# Walking the CDR3 loop across an HMA domain: nanobody variants against a Lactobacillales protein

The target is an HMA domain-containing protein from Lactobacillales; the sequence shown may be one domain of it.

Target sequence: MQKILAEVKDMYCYHCEEDIVEALEKIDGVLLAGADFKHNRLVLAYDEKRFSKTQLSDIVTSVGFTVTRVLEKP

Starting nanobody: QVQLVESGGGSVQAGGSLRLSCAASGSISSFSIMAWFRQAPGKGREGVAVIRGSTHYADAVKGRFTISQDNAKNTLYLQMNSLKPEDTAMYYCAASEFYVRKGYIYSEEAYDYWGQGTQVTVSS

Co-folded model of the target and the binder:
């Protein structure tokens, strides 16, 4: 299991947090998702056997958001 | 950046009460979720009580423990009543700035900020 923190754009309201997390958790290989609309951030715990770090942007795009950069873990 | 420091642990006889405090070095209003976890010797760390708008409790402590927070004092509390020897553990304060779904609020992976812990020992 790997965990990654990313900055995303177009997360304009607090309701977007629930929507993006629900959508991400339906994706096979995503184990836990968290969202923080105030800072446009997303955290994913994922199975690295199912997808790689470089596929993160595509996964986030598939649920309607764009990764602007990968951040250092807090 | 944000530091969490627990206090209020100690030794007490079964049936007694303790109140744990978790002081934050920054504003706790920025956290989406705060929680108390505990770890008994030789066991994994388990979630005990969570505040995420509403309060949530593990079955083993429901009705006996109460989680609360005071935003003005930047402090999270755990009121522990009717203590049992099975409650003996190191208790940890945890927090996250991220929204997570209810099914994950007892998972260590949902939390990024952790205190060093405070020991609670309950004797028979």
């Amino acid at each position: 299991m790997q965990k990654i923190l990313a900055e995303v754009k177009d997360m304009y309201c607090y309701h977007c947090e629930e929507d993006i997390v629900e959508a991400l958790e339906k994706i096979d290989g995503v184990l836990l998702a968290g969202a923080d609309f105030k800072h446009n951030r997303l955290v994913l715990a994922y199975d690295e056997k199912r997808f790689s770090k470089t596929q993160l942007s595509d996964i986030v795009t598939s649920v309607g958001f764009t990764v602007t950069r990968v951040l250092e873990k807090p | 950046q944000v530091q969490l420091v627990e206090s209020g642990g100690g030794s007490v006889q079964a049936g007694g009460s303790l109140r744990l405090s978790c002081a934050a070095s920054g504003s706790i209003s920025s956290f989406s979720i705060m929680a108390w976890f505990r770890q008994a010797p030789g066991k994994g760390r388990e979630g005990v009580a969570v505040i995420r708008g509403s309060t949530h409790y593990a079955d083993a402590v429901k009705g006996r423990f109460t989680i609360s927070q005071d935003n003005a004092k930047n402090t999270l509390y755990l009121q522990m009543n009717s203590l049992k020897p099975e409650d003996t553990a190191m208790y940890y304060c945890a927090a996250s700035e991220f929204y997570v779904r209810k099914g994950y609020i007892y998972s260590e992976e949902a939390y990024d900020y952790w205190g060093q812990g405070t020991q609670v020992t309950v004797s028979s």

Every structure and every outcome described here was computed, and nothing was measured in a laboratory.

## E97W and Y104L

This variant made two substitutions in CDR3, the nanobody's third binding loop: E97W and Y104L. The model rated it about as likely to bind as the starting design, which remained the incumbent. Binder E97 had formed a salt bridge with target R41, although it also sat near the like-charged D36. W97 gave up that salt bridge and made only slight contact with A35 and D36. Y104 had lain against E25 and L32, and its side chain had hydrogen-bonded to the backbone of L31; L104 kept only L32. Binder R101 also lost its contacts with V21 and E22. Leucine's greasy side chain suits L32, which may have offset part of these losses.

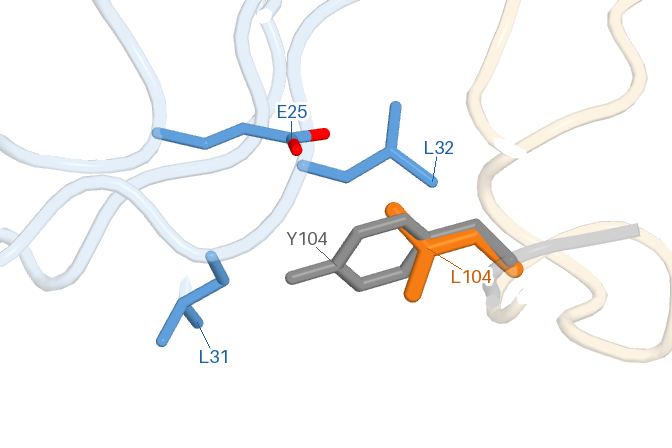
Y104L, with the old side chain in gray, the new one in orange and the target's E25, L31 and L32 in blue. Dashes in these pictures mark polar contacts in a single prediction; the text goes by what most predictions agree on, which may be fewer bonds.

## R101Q and S107D

Next came R101Q and S107D, both in CDR3. By the model, the variant was less likely to bind than the incumbent, which stayed in place. R101 had reached the target's helical residues V21, E22 and E25, with a salt bridge to E25. S107 had made only a light contact with L32. Neither new side chain could be placed reliably, so their contacts cannot be read. One plausible reason is charge: glutamine is neutral and cannot form a salt bridge with E25. The two effects were not separated.

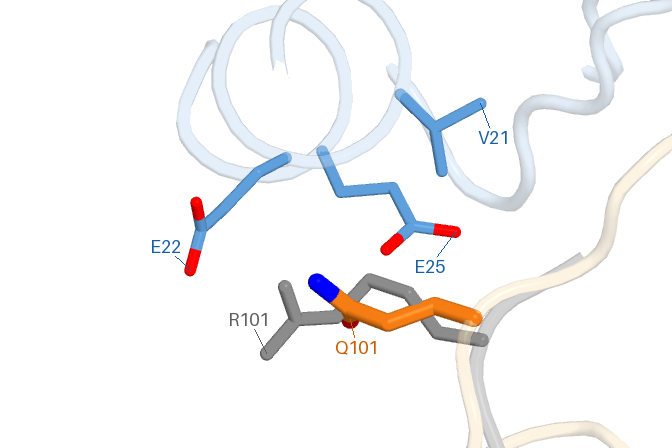
R101Q beside the target's V21, E22 and E25.

## F98D and D112L

F98D and D112L were again paired within CDR3. The result was a variant less likely to bind, by the model, so the incumbent was kept. F98 had been the loop's broadest contact, covering L5, G34, A35, D36, R41, L42 and V43 on the target's strands. D112 had formed a salt bridge with K3 and touched P74. The model gave no dependable position for either replacement. Aspartate is small and charged, a poor match for a largely nonpolar patch that also contains the acidic D36, and this probably contributed.

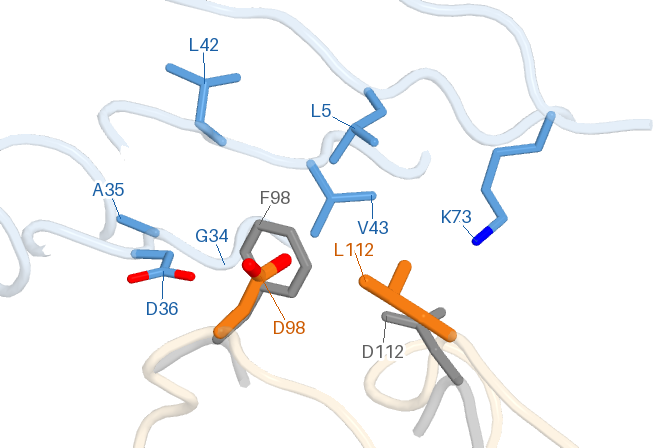
F98D and D112L, with target residues including L5, A35, L42, V43 and K73.

## S107F

Here S107F was the only substitution. The model found this variant more likely to bind, and it became the new incumbent. S107, in CDR3, had only grazed L32, whereas F107 lay against both L31 and L32 on a target strand. Elsewhere, binder E109 gained contact with A45, and the backbone of Y111 gained a hydrogen bond to K3, while R101 lost its packing contact with E25. A large aromatic side chain probably suits these two leucines better than a small polar one.

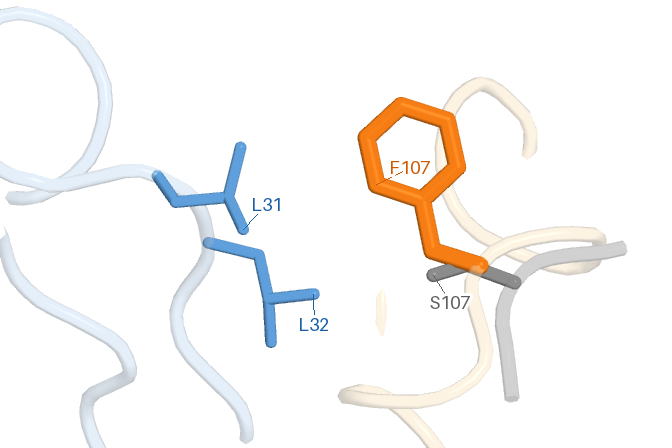
S107F facing the target's L31 and L32.

## Y99G and Y104D

With F107 in place, Y99G and Y104D were introduced together in CDR3. By the model, this variant was far less likely to bind, and the incumbent was retained. Y99 had rested against E17, E18 and V21 on a target helix, and its backbone had hydrogen-bonded to that of A35. Y104 had contacted E25 and L32. No trustworthy position emerged for either new residue. Glycine has no side chain with which to cover the helix, and aspartate would bring negative charge near E25; either could have hurt.

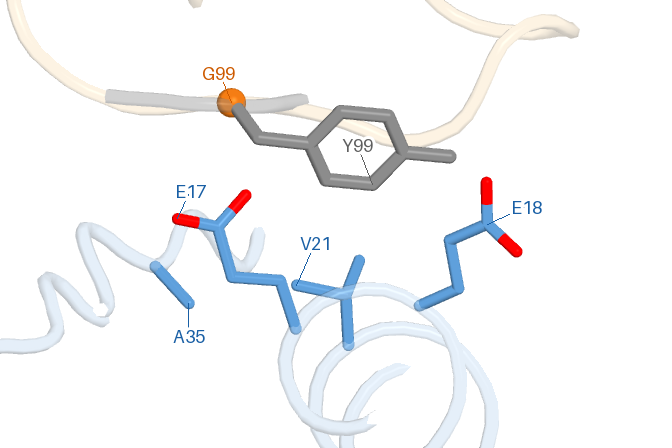
Y99G beside the target's E17, E18, V21 and A35.

## Y99G and Y104F

Y99G was then combined with a milder change, Y104F. This variant too was far less likely to bind, by the model, and the incumbent stood. The starting contacts were the same as before, and again the new residues could not be placed with confidence. Phenylalanine keeps tyrosine's aromatic ring and loses only its hydroxyl, so the loss of the Y99 side chain is the likelier cause. Without Y99G on its own, that remains an inference.

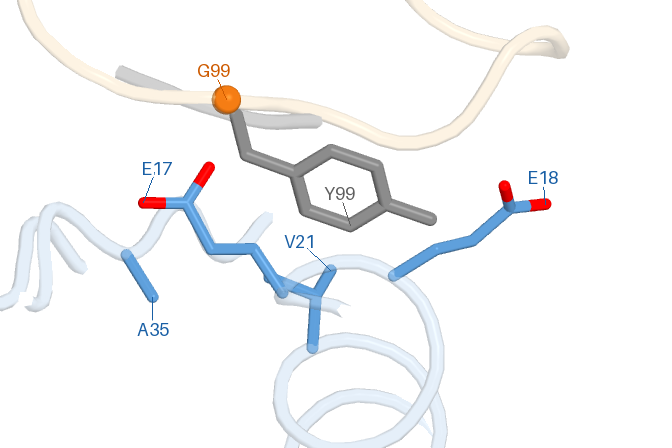
Y99G in the Y104F variant, with the target's E17, E18, V21 and A35.

## I33L and D112V

This variant joined I33L, in the first binding loop (CDR1), to D112V in CDR3. It was more likely to bind, by the model, and replaced the incumbent. The contacts do not explain why. Residue 33 had no steady contact with the target before or after. V112 gave up the salt bridge that D112 had made with K3 and gained nothing steady in return, while F107 lost its contact with L32. Neither substitution can be given the credit.

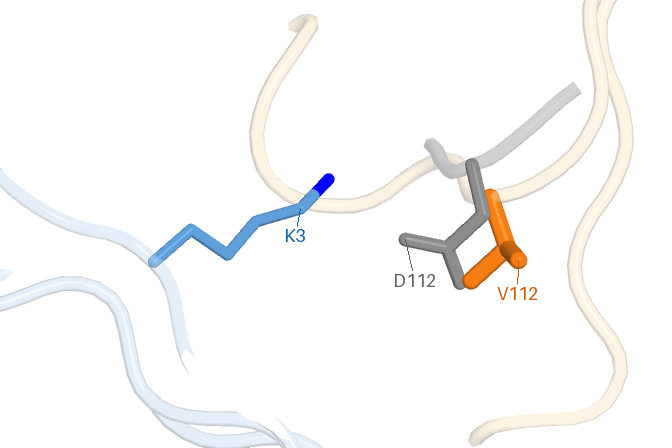
D112V near the target's K3.

## A110V

A110V was tested alone in CDR3. The model judged the variant less likely to bind, and the incumbent was unchanged. A110 had made a slight contact with L32; V110 instead met V43, and the whole predicted pose shifted. K102 and F107 both gained contact with L32, and F107 also reached A33. Against that, E97 lost its salt bridge with R41, and Y104 lost E25 and L32. The extra bulk of valine may have disturbed a placement on which several other residues depended.

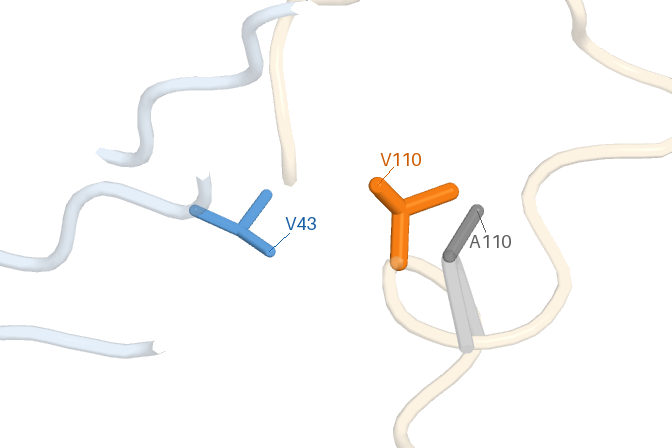
A110V near the target's V43, with the old binder laid onto the new pose.

## F98H and Y104L

F98H and Y104L were made together in CDR3. This variant was far less likely to bind, by the model, leaving the incumbent in place. H98 still touched G34, A35, D36, L42 and V43, but lost L5 and R41. L104 kept L32 while losing E25 and the side-chain hydrogen bond to the backbone of L31. Histidine is aromatic but more polar than phenylalanine, which may suit this patch less well. Since Y104L had accompanied a roughly neutral result earlier, F98H is the stronger suspect, though not a proven one.

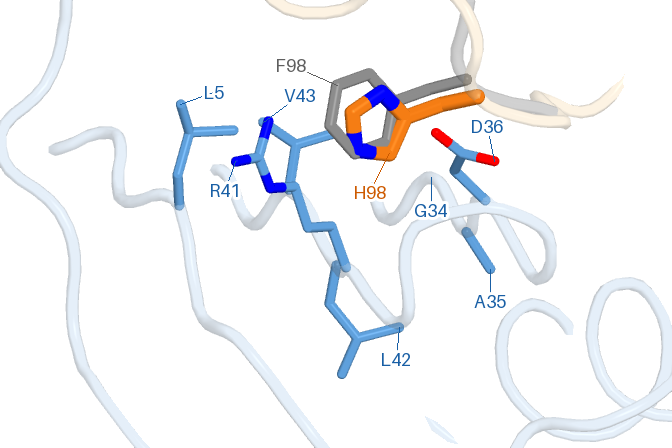
F98H among target residues including L5, A35, D36, R41 and V43.

## F98I and R101N

The next pair was F98I and R101N. By the model, binding became far less likely, and the incumbent held. I98 kept G34, A35, D36 and V43 but lost L5, R41 and L42. N101 exchanged the salt bridge with E25 for a hydrogen bond and lost V21. The pose also shifted: E97 lost its salt bridge with R41, E109 its contact with A45, and Y111 its backbone hydrogen bond to K3. Isoleucine is greasy but lacks an aromatic ring, so greasiness alone may not be enough at position 98. The share due to R101N is unknown.

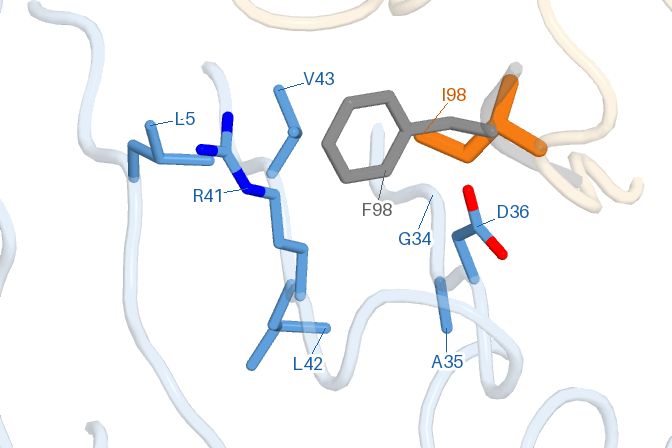
F98I among target residues including L5, A35, R41, L42 and V43.

## V100R and R101K

Two neighbors changed here, V100R and R101K. The variant was far less likely to bind, by the model, and was not carried forward. V100 had lightly touched A33 and G34, while R101 had contacted V21 and held its salt bridge with E25. Neither new side chain had a reliable position. Lysine keeps the positive charge of arginine, so charge loss at 101 cannot be the reason. Placing a large, charged arginine near the small, nonpolar A33 and G34 may have been costly.

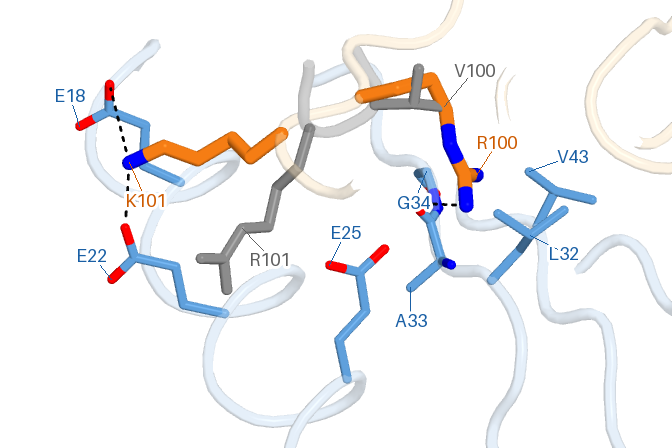
V100R and R101K, with target residues including E22, E25, A33 and G34.

## S32R and V112E

S32R in CDR1 was paired with V112E in CDR3. The model considered this variant more likely to bind, and it became the incumbent. Neither S32 nor V112 had made steady contact with the target. R32 formed a salt bridge with E17, and E112 formed one with R41; F107 also regained L32. Both new side chains carry charge opposite to that of their partners, which probably helped, but the pair does not show how much each contributed.

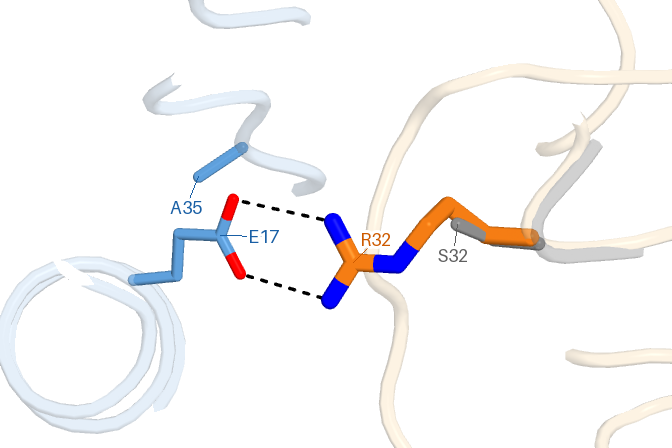
S32R beside the target's E17 and A35.

## M34V

M34V, in CDR1, was made alone. The variant was no more and no less likely to bind, by the model, and the incumbent was kept. Neither M34 nor V34 made steady contact with the target, which is consistent with so little change.

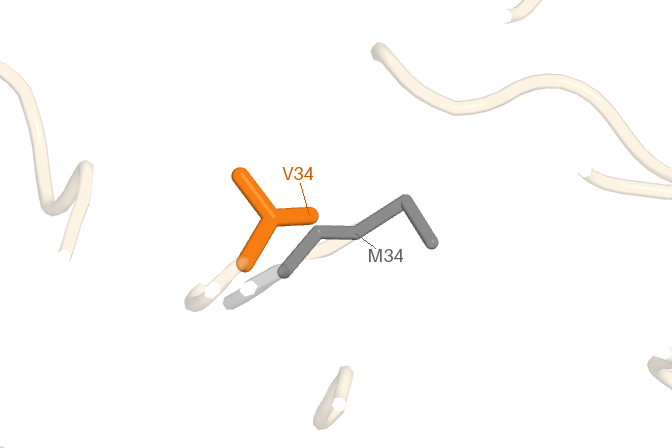
M34V, with no target residue close enough to be drawn.

## Y99T and Y104H

Y99T and Y104H revisited two CDR3 tyrosines. This variant was less likely to bind, by the model, so the incumbent remained. T99 kept the backbone hydrogen bond with A35 and gained one to E17, but lost contact with E18 and V21. H104 hydrogen-bonded to E25 and still touched L32. Binder R52 even gained a salt bridge with E18. These polar gains apparently did not make up for the lost bulk of Y99, although Y104H may also have played a part.

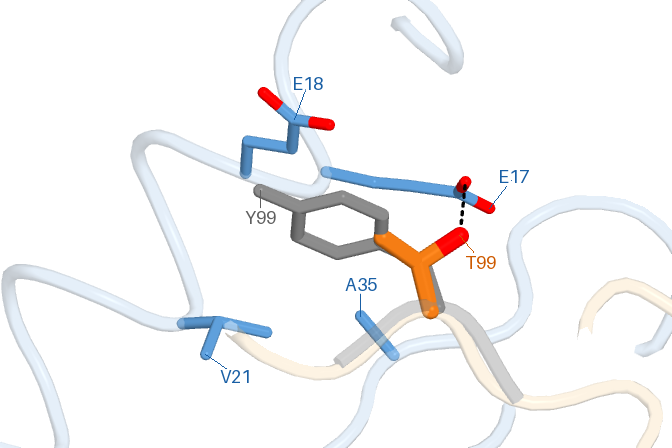
Y99T beside the target's E17, E18, V21 and A35.

## R32N and E109K

R32N in CDR1 was combined with E109K in CDR3. The model rated the variant far less likely to bind, and the incumbent was retained. N32 lost the salt bridge with E17. K109 kept contact with M1 and its backbone hydrogen bond to K3, but lost A45 and brought its side chain against K3. Two positive charges so close together probably repel, and the loss of R32 may have added to the damage.

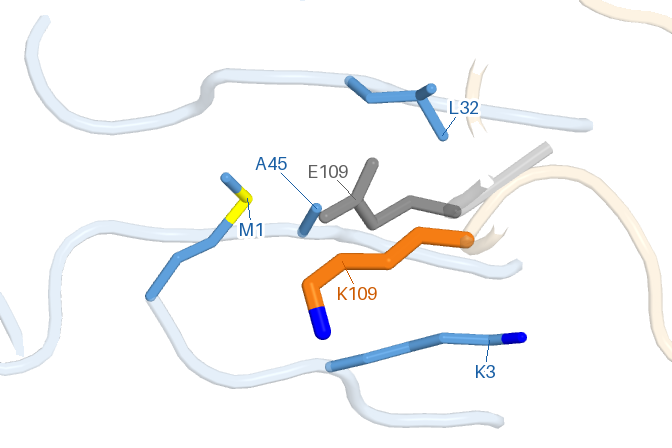
E109K near the target's M1, K3, L32 and A45.

## R32S and Y104S

Finally, R32S was paired with Y104S. This variant was less likely to bind, by the model, and the incumbent stood. S32 lost the salt bridge with E17, while S104 kept L32 but lost E25. Serine is small and uncharged, so it could replace neither arginine's charge nor tyrosine's bulk; the two losses cannot be weighed separately.

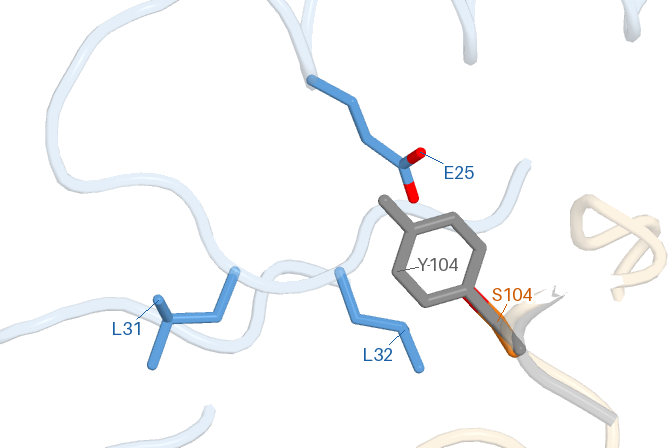
Y104S near the target's E25, L31 and L32.

## The best design

The best design was the incumbent from S32R and V112E. Relative to the start, it carried S32R, I33L, S107F and D112E, and it was far more likely to bind, by the model.

Final nanobody: QVQLVESGGGSVQAGGSLRLSCAASGSISSFRLMAWFRQAPGKGREGVAVIRGSTHYADAVKGRFTISQDNAKNTLYLQMNSLKPEDTAMYYCAASEFYVRKGYIYFEEAYEYWGQGTQVTVSS

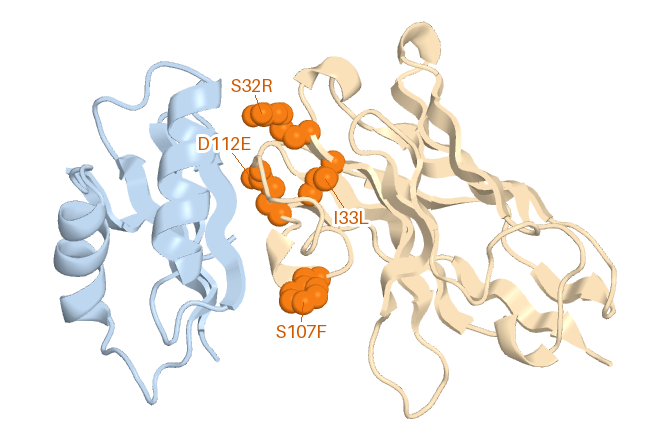
The whole final complex, with the target in pale blue, the binder in pale orange and the changed side chains as orange spheres.

## What this target wants from a binder

The predictions favor an aromatic anchor at position 98, set against the strand patch around A35, L42 and V43. Aspartate, histidine and isoleucine all appeared there in losing variants, though always with a second substitution. They also favor tyrosine at 99, against E17, E18 and V21: glycine and threonine both fared poorly, again in pairs.

F107 has the clearest support, because S107F was tested alone; a large aromatic side chain suits the L31 and L32 region. A110 is best left small, since valine alone was unfavorable.

Charge should be matched to the target. Arginine at 32 can pair with E17, and glutamate at 112 with R41, although their benefits were never separated. Arginine at 101 faces E25, and glutamine, asparagine and lysine all appeared there in losing pairs. At 109, a positive side chain near K3 is best avoided.

Position 104 is less settled. Tyrosine remains the safe choice, but leucine once accompanied a neutral result. The gain from I33L with D112V also stays unexplained, a reminder that contacts do not account for every prediction.